# Substitutions in a nanobody against an AlpA family regulator

The target is an AlpA family transcriptional regulator from Bradyrhizobium, possibly just one domain of it: MATRPEITGRKTQSTVTLMAYSIEQFCQAHGISIDLYFKMQRQGLGPATMKVGSRTLISVEAAAAWRRERESDAKNFTAAE

The starting binder is a 117-residue nanobody (VHH): QLQLVESGGGLVQAGGSLRLSCTASGSTDLMGWFRQGPGKEREFVAYIWWDDGSTYYADSVKGRFTISRDNAKNTLYLQMNSLKSEDTAVYYCAAFVVVSSRQKIVWGKGTRVTVSS

Co-folded model of the target and the binder:
Amino acid sequence: MATRPEITGRKTQSTVTLMAYSIEQFCQAHGISIDLYFKMQRQGLGPATMKVGSRTLISVEAAAAWRRERESDAKNFTAAE
Amino acid sequence: QLQLVESGGGLVQAGGSLRLSCTASGSTDLMGWFRQGPGKEREFVAYIWWDDGSTYYADSVKGRFTISRDNAKNTLYLQMNSLKSEDTAVYYCAAFVVVSSRQKIVWGKGTRVTVSS
Repeated sequence: MATRPEITGRKTQSTVTLMAYSIEQFCQAHGISIDLYFKMQRQGLGPATMKVGSRTLISVEAAAAWRRERESDAKNFTAAE
Repeated sequence: QLQLVESGGGLVQAGGSLRLSCTASGSTDLMGWFRQGPGKEREFVAYIWWDDGSTYYADSVKGRFTISRDNAKNTLYLQMNSLKSEDTAVYYCAAFVVVSSRQKIVWGKGTRVTVSS
């Protein structure tokens, strides 16, 4: 939730809404472990990722698409490696 | 392309320490360790970002294991202290790459760690 300064003195309070997650942030936001994240990536069931410099990020749009896939793809959850 | 060679596995008594090494043949952005214990699936242990050295650990190893890197030698380390029998596993060095919007893992051959009681 972002807030803005509103008085004559300079006071800034802001919370930036993320447009992309780090791996850790994605996991925290979705209630899954890092272990499960990598397990899903190995199985082709994880979110799409993007490389930004040396970092791996997951856009909010990719996370949303992943959530829709998980919601509709219960039949494809099998213990496959 | 990228090749990973682990070393340092062996037999160690519970409560003991062991240091694993992994040498990479080329540059990478994110490297880490996984392990596979008897009858278990391969599980995440720790990773480190090569650019700034920031780390993340699985809860089961926090405070006991330390992941580190040596940029000059292109080498990843895992210092394992206060070892427990449940740490017995084959440990795999991993490098993480992004290919076509997918995160893929390049694996090492694995090095066996056995913790005796």

Every structure and binding outcome here comes from computation, and none has been measured. Numbering runs sequentially along each chain, with no antibody scheme.

The site has two parts. Target helices present hydrophobic I23, I34, Y37 and F38 among charged E24, D35, K39 and R42. The binder meets them with F34, F44, Y47 and F96 around target F38, and with I105 and W107 against target R42. The target's strands and loops supply T49, K51, S54, R55 and T56, a positively charged, polar patch where binder D29, D51 and D52 form salt bridges.

Each mutant is built from the best design so far and compared with it.

## 1. V98->T

With V98->T, predicted binding weakens. Binder V98 rests against target K51 and T56, whereas the mutant has no reliable pose. Threonine keeps valine's shape but trades a methyl for a hydroxyl, which may lack a suitable partner in these particular surroundings. The starting design stays.

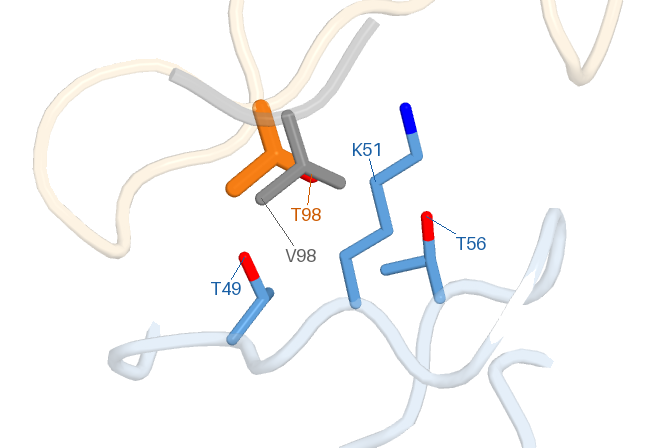
V98->T is shown beside target T49, K51 and T56, with the old side chain gray, the new one orange and target residues blue. Each close-up shows one of several predicted models, with close polar atoms joined by dashes; the description keeps to bonds found in a majority of the models.

## 2. W49->Y + V98->T + S101->G + K104->Y

In this variant, the binder's modelled hold on the target is weaker. Originally, binder W49 lies against target R55 and T56, V98 meets target K51 and T56, and S101 hydrogen-bonds to target T49, while binder K104 has no consistent partner. The mutant cannot be placed with confidence, so the cause among the four is unclear. None is kept.

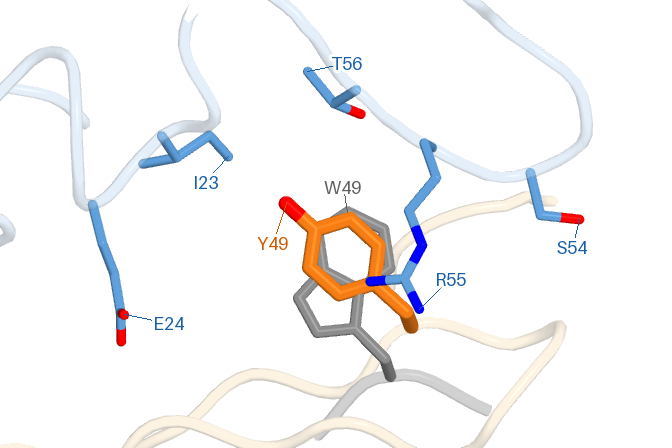
W49->Y is shown with target I23, E24, R55 and T56.

## 3. V98->I

V98->I on the binder leaves predicted binding about level with the best design so far. Isoleucine touches target K51 and T56 just as valine does. There seems to be room for an extra carbon but nothing to gain from it, and valine stays.

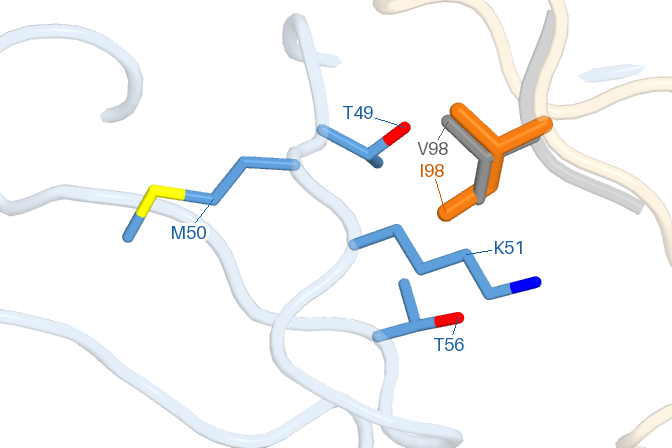
V98->I appears beside target T49, M50, K51 and T56.

## 4. D29->S + Y47->V + D52->Y + Y56->W

With these four substitutions, computed binding weakens sharply, and no dependable pose emerges. Binder D29 and D52 supply the charges for salt bridges to target K51 and R55, and both replacements are neutral. Binder Y47 also gives up the side chain that engages target E24 and F38, while Y56, against target E24 and I34, grows bulkier. Disturbing both parts of the site plausibly explains the drop, and the set is discarded.

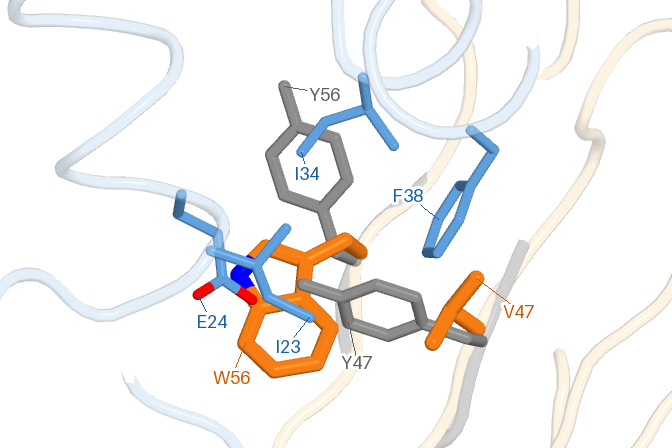
Y47->V + Y56->W is overlaid on the earlier pose, near target I23, E24, I34 and F38.

## 5. R102->N

In the R102->N variant, the predicted hold is weaker. Binder R102 only grazes target G44, G46 and T49, and asparagine grazes T49 alone. Elsewhere, binder D51 gains packing against target S54. These small changes do not explain the loss. Arginine stays.

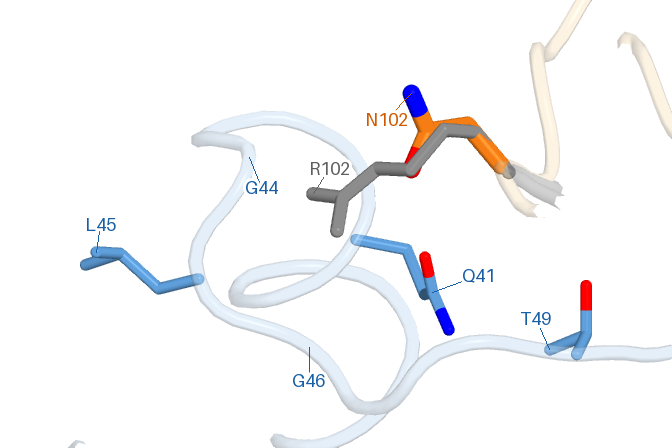
R102->N is shown with target Q41, G44, L45, G46 and T49.

## 6. F96->L

F96->L on the binder sends predicted binding far below the best design so far. Binder F96 is one of the rings gathered around target F38, and with leucine the complex has no trustworthy pose. Since leucine is also hydrophobic, the ring's size or flat face probably matters here. F96 is retained.

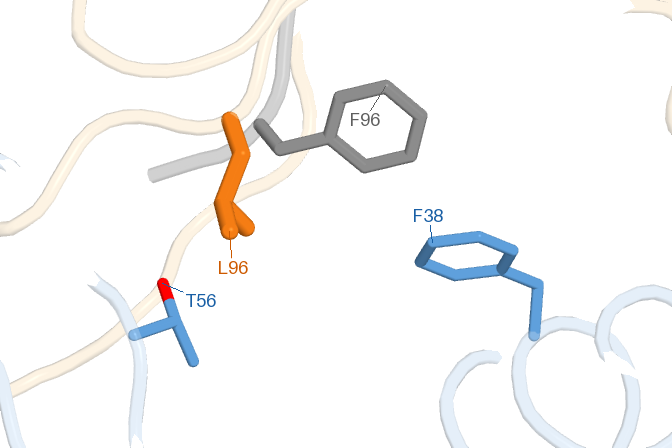
F96->L is overlaid on the earlier pose, beside target F38 and T56.

## 7. I105->W

With I105->W, modelled binding weakens greatly. Binder I105 lies against target R42, whose long side chain offers a packing surface as well as a charge. Tryptophan often stacks well on arginine, but here it may be too large, although the mutant's placement is too uncertain to confirm a clash. Isoleucine stays.

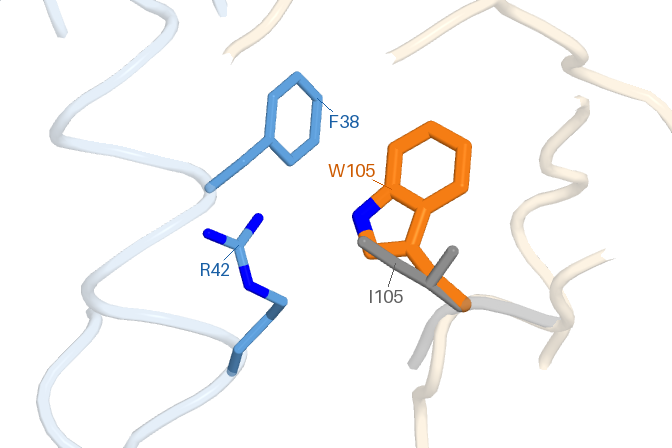
I105->W is superimposed on the earlier pose, with target F38 and R42.

## 8. Y47->T + S54->E + Y56->T + I105->L

In this variant, the binder's expected hold is far weaker, with no reliable pose. Two binder tyrosines that together cover target E24, I34 and F38 shrink to threonine. Binder S54, which only brushes target R55, becomes acidic, and I105, against target R42, changes its branching. Lost aromatic surface is a reasonable suspect but is not isolated. The mutant is dropped.

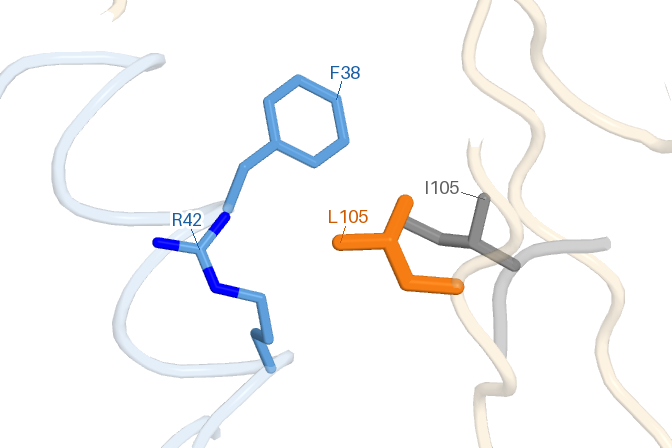
I105->L is shown next to target F38 and R42.

## 9. Y47->N + D51->E + F96->Y + I105->F

These substitutions put predicted binding far below the best design so far. All four alter contacting binder residues: Y47 at target E24 and F38, D51 at target S54 and R55, F96 at target F38, and I105 at target R42. Even an added methylene or hydroxyl can upset a close fit, but without a credible pose the blame cannot be divided. The starting design remains.

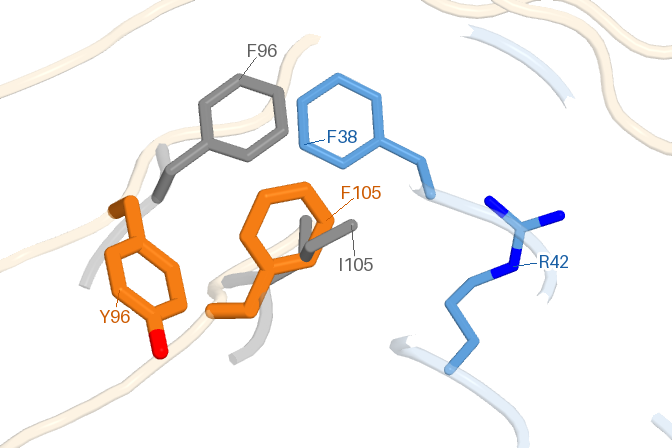
F96->Y + I105->F is laid onto the earlier pose, beside target F38 and R42.

## 10. T55->S

With T55->S, predicted binding improves. Neither threonine nor serine at binder position 55 makes lasting contact with the target. Other contacts shift, however: binder Y47 gains packing against target I23, while binder Y56 loses target I34. Removing a methyl may let this face of the nanobody settle differently, though the contacts give no direct explanation. This becomes the best design so far, and S55 is carried forward.

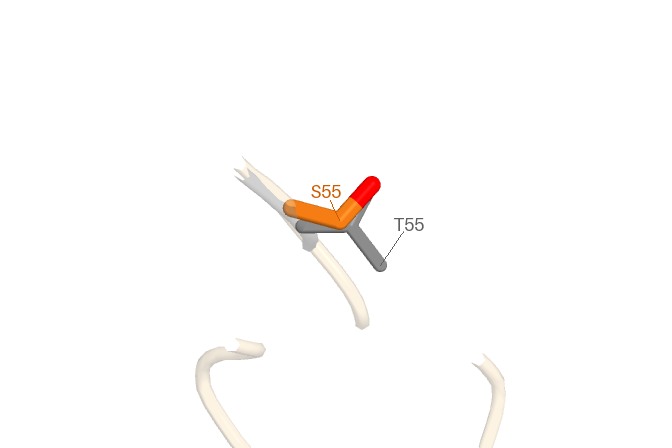
T55->S is shown with no target residue close enough to draw.

## 11. Y47->R

In the Y47->R variant, the computed hold is far weaker. In the best design so far, binder Y47 sits against target I23, E24, I34 and F38 and hydrogen-bonds to E24. Arginine could in principle pair with that glutamate, yet no convincing pose results. A flexible, charged side chain probably replaces a ring poorly among three hydrophobic neighbours. Y47 stays.

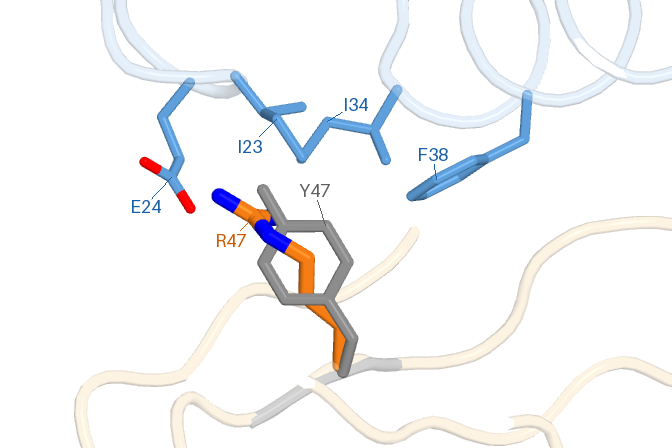
Y47->R is overlaid on the earlier pose, among target I23, E24, I34 and F38.

## 12. L30->I + Y56->L + V98->W + I105->V

This combination takes modelled binding steeply down from the best design so far. Beforehand, binder L30 skims target I23, Y56 meets target E24, V98 meets target K51 and T56, and I105 meets target R42. Tryptophan at 98 is the largest size change and may crowd the target's strands, but the mutant's pose is unresolved. Nothing carries forward.

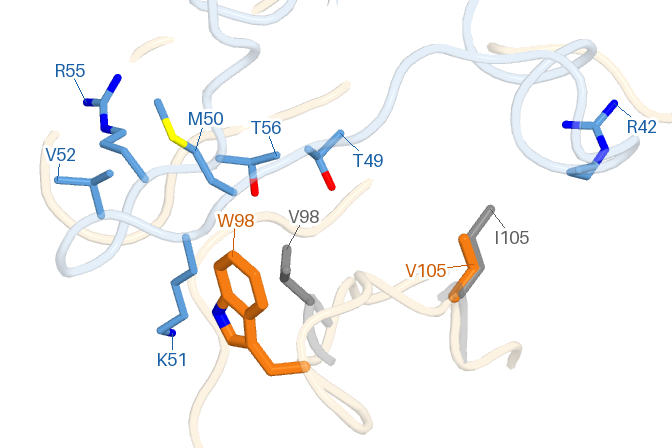
V98->W + I105->V is laid onto the earlier pose, near target R42, K51 and T56.

## 13. L30->E

With L30->E, predicted binding holds roughly steady. Where leucine hardly reaches target I23, glutamate packs against target R55 and T56 and hydrogen-bonds to both the backbone and side chain of T56. Binder D29, Y56 and Q103 also gain packing with target K51, I34 and T49, respectively.

In exchange, binder Y47 loses its hydrogen bond and packing with target E24, and binder W49 loses target T56. An acid suits this basic, polar patch, but gains and losses appear to cancel. The substitution is not adopted from this mutant.

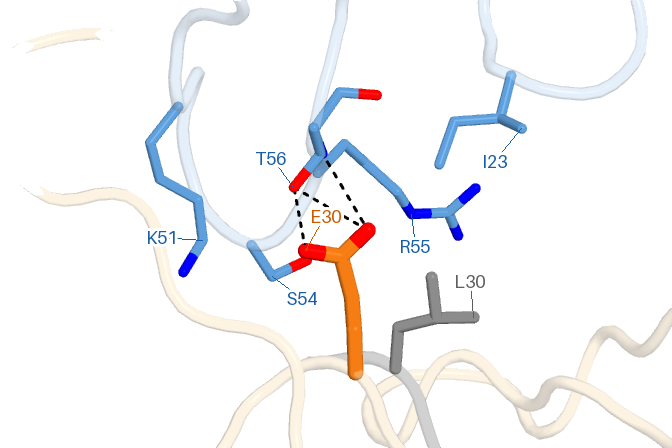
L30->E is shown with target I23, K51, S54, R55 and T56.

## 14. Y47->G + Y56->Q + S101->M + R102->N

In this variant, the predicted hold is much weaker, and the binder has no dependable placement. Glycine removes the ring that meets target I23, E24, I34 and F38, and glutamine replaces a second ring against target E24. Binder S101 and R102 have only glancing contacts around target T49 beforehand, so the lost rings seem likelier causes, although R102->N also hurts alone. The set is discarded.

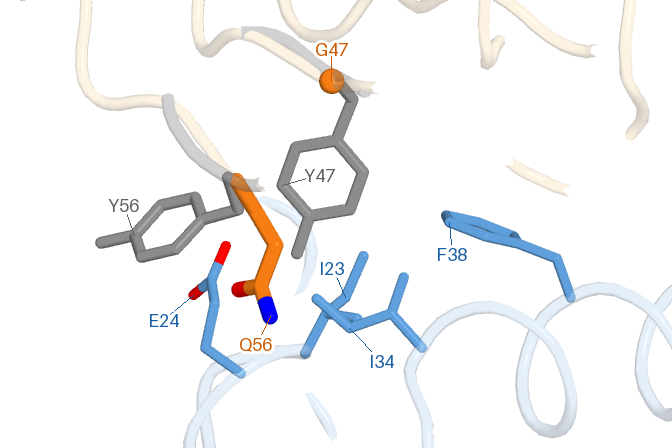
Y47->G + Y56->Q is superimposed on the earlier pose, with target I23, E24, I34 and F38.

## 15. Y47->R + D52->S + Y56->F + V98->T

These four substitutions leave computed binding far below the best design so far, without a reliable pose. Y47->R causes a large drop alone and could be enough. The mutant also loses the charge that binder D52 pairs with target R55, and alters the side chains lying against target E24, K51 and T56. Those effects cannot be separated, and the mutant is set aside.

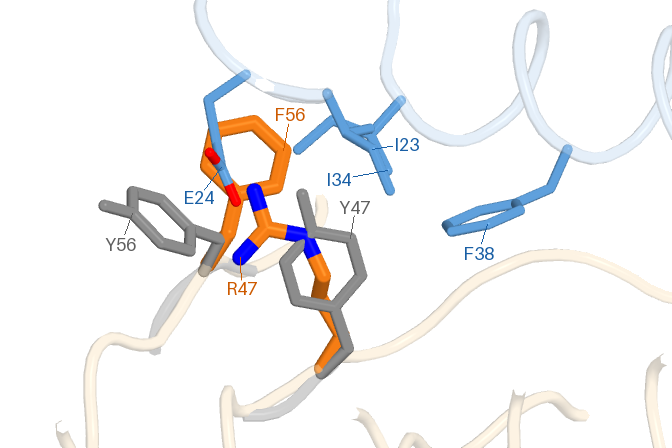
Y47->R + Y56->F is overlaid on the earlier pose, near target I23, E24, I34 and F38.

## 16. S101->V

With S101->V, predicted binding weakens. Binder S101 now only brushes target A48 and T49, whereas valine hydrogen-bonds to T49 through its backbone, and binder Q103 gains a hydrogen bond to target T56. The added contacts do not explain the decline. Valine's branching next to the backbone might strain the loop. The substitution is not kept.

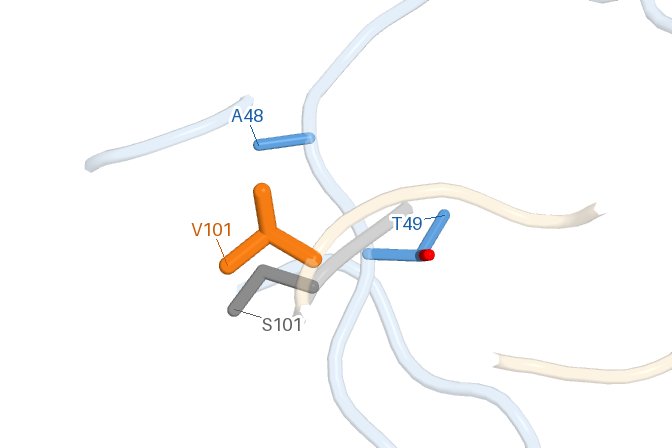
S101->V appears beside target A48 and T49.

## 17. D29->S + Y47->V + D52->Y + Q103->Y

In this variant, the modelled hold is far weaker. As in mutant 4, the binder loses the acids that pair with target K51 and R55, along with the Y47 ring, and again no credible pose appears. Binder Q103, which hydrogen-bonds to target Y37, is also replaced. The repeated result points toward the three shared substitutions and says little about position 103. None is retained.

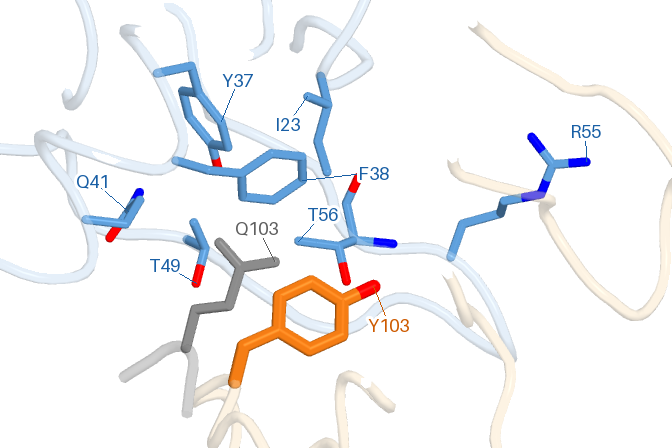
Q103->Y is laid onto the earlier pose, near target Y37, F38, T49 and T56.

## 18. S101->Y

S101->Y on the binder leaves predicted binding essentially flat against the best design so far. Serine's faint contact with target A48 and T49 gives way to a backbone-to-backbone hydrogen bond with T49. Valine makes that bond too, so it seems insufficient for a gain, and bulk is unlikely to be valine's problem. Tyrosine is not adopted.

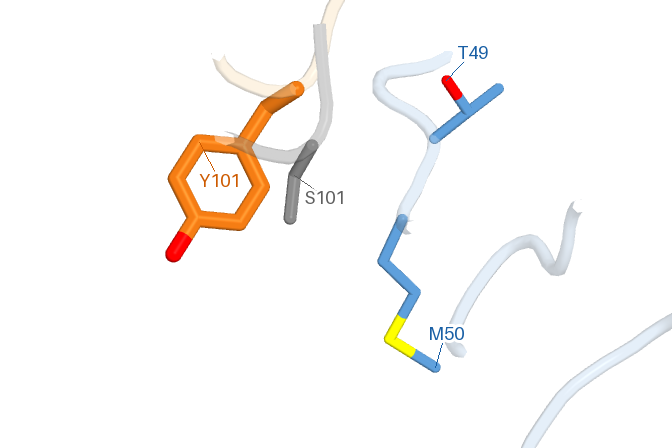
S101->Y is shown with target T49 and M50.

## 19. L30->E + W49->Y + V98->T + S101->Q

With these four substitutions, predicted binding improves greatly, and all are kept. Binder E30 replaces leucine's slight touch on target I23 with packing against target R55 and T56 and hydrogen bonds to T56. Binder W49, which here meets target I23, R55 and T56 and hydrogen-bonds to target E24, becomes a tyrosine resting on R55 alone. Binder T98 keeps target K51 but leaves T56, and binder Q101 pairs its backbone with that of target T49. Elsewhere, binder D29 and Y56 gain packing with target K51 and I34, while binder Y47 lets go of target E24.

L30->E alone is neutral, V98->T alone hurts the starting design, and mutant 2 loses ground with both W49->Y and V98->T. One reading is that the substitutions cooperate: a smaller ring at 49 and a polar residue at 98 may accommodate glutamate as it takes over target T56. Binder Q101 and the S55 background could also contribute, so no single substitution earns the credit.

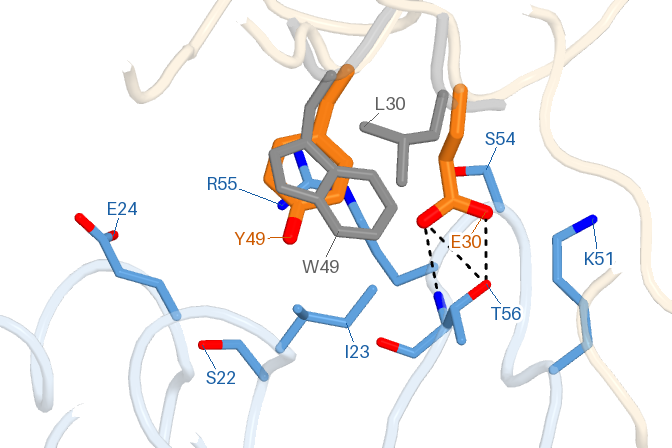
W49->Y + L30->E is shown with target I23, E24, K51, R55 and T56.

## What this target wants from a binder

The best design overall is mutant 19, carrying L30->E + W49->Y + T55->S + V98->T + S101->Q. It has a confidently modelled interface and is predicted to bind far better than the start.

Its sequence is: QLQLVESGGGLVQAGGSLRLSCTASGSTDEMGWFRQGPGKEREFVAYIYWDDGSSYYADSVKGRFTISRDNAKNTLYLQMNSLKSEDTAVYYCAAFVTVSQRQKIVWGKGTRVTVSS

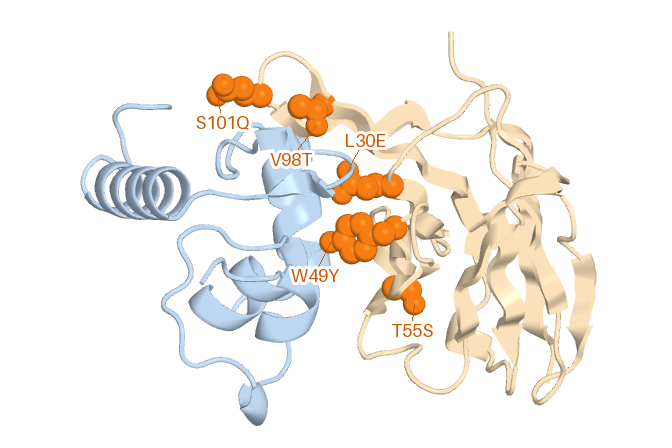
The whole final complex shows the target in pale blue and the binder in pale orange, with side chains that differ from the start as orange spheres.

Against the helices, the predictions favor aromatic cover. Binder F34, F44, Y47 and F96 surround target F38, and binder Y56 lies against target E24 and I34. The clearest evidence is at binder positions 47 and 96, where arginine and leucine, respectively, are very costly, while F34 and F44 are untested. At binder position 105, isoleucine is strongly favored over tryptophan.

Against the strands and loops, the predictions favor acidic and polar partners: binder D29 for target K51, binder D51 and D52 for target R55, and binder E30 and Q103 for target T56. The aspartates and Q103 change only in combinations, so their support comes mainly from contacts. On the binder, E30 pays off in company with Y49, T98 and Q101, and serine is favored at 55 despite having no steady contact.

The predictions argue against stripping rings from around target F38, neutralizing the binder's acids alongside such changes, or introducing V98->T, S101->V or R102->N alone. They favor treating the binder residues around target T56 as a group, since a substitution that is neutral or harmful alone can belong to a much better combination.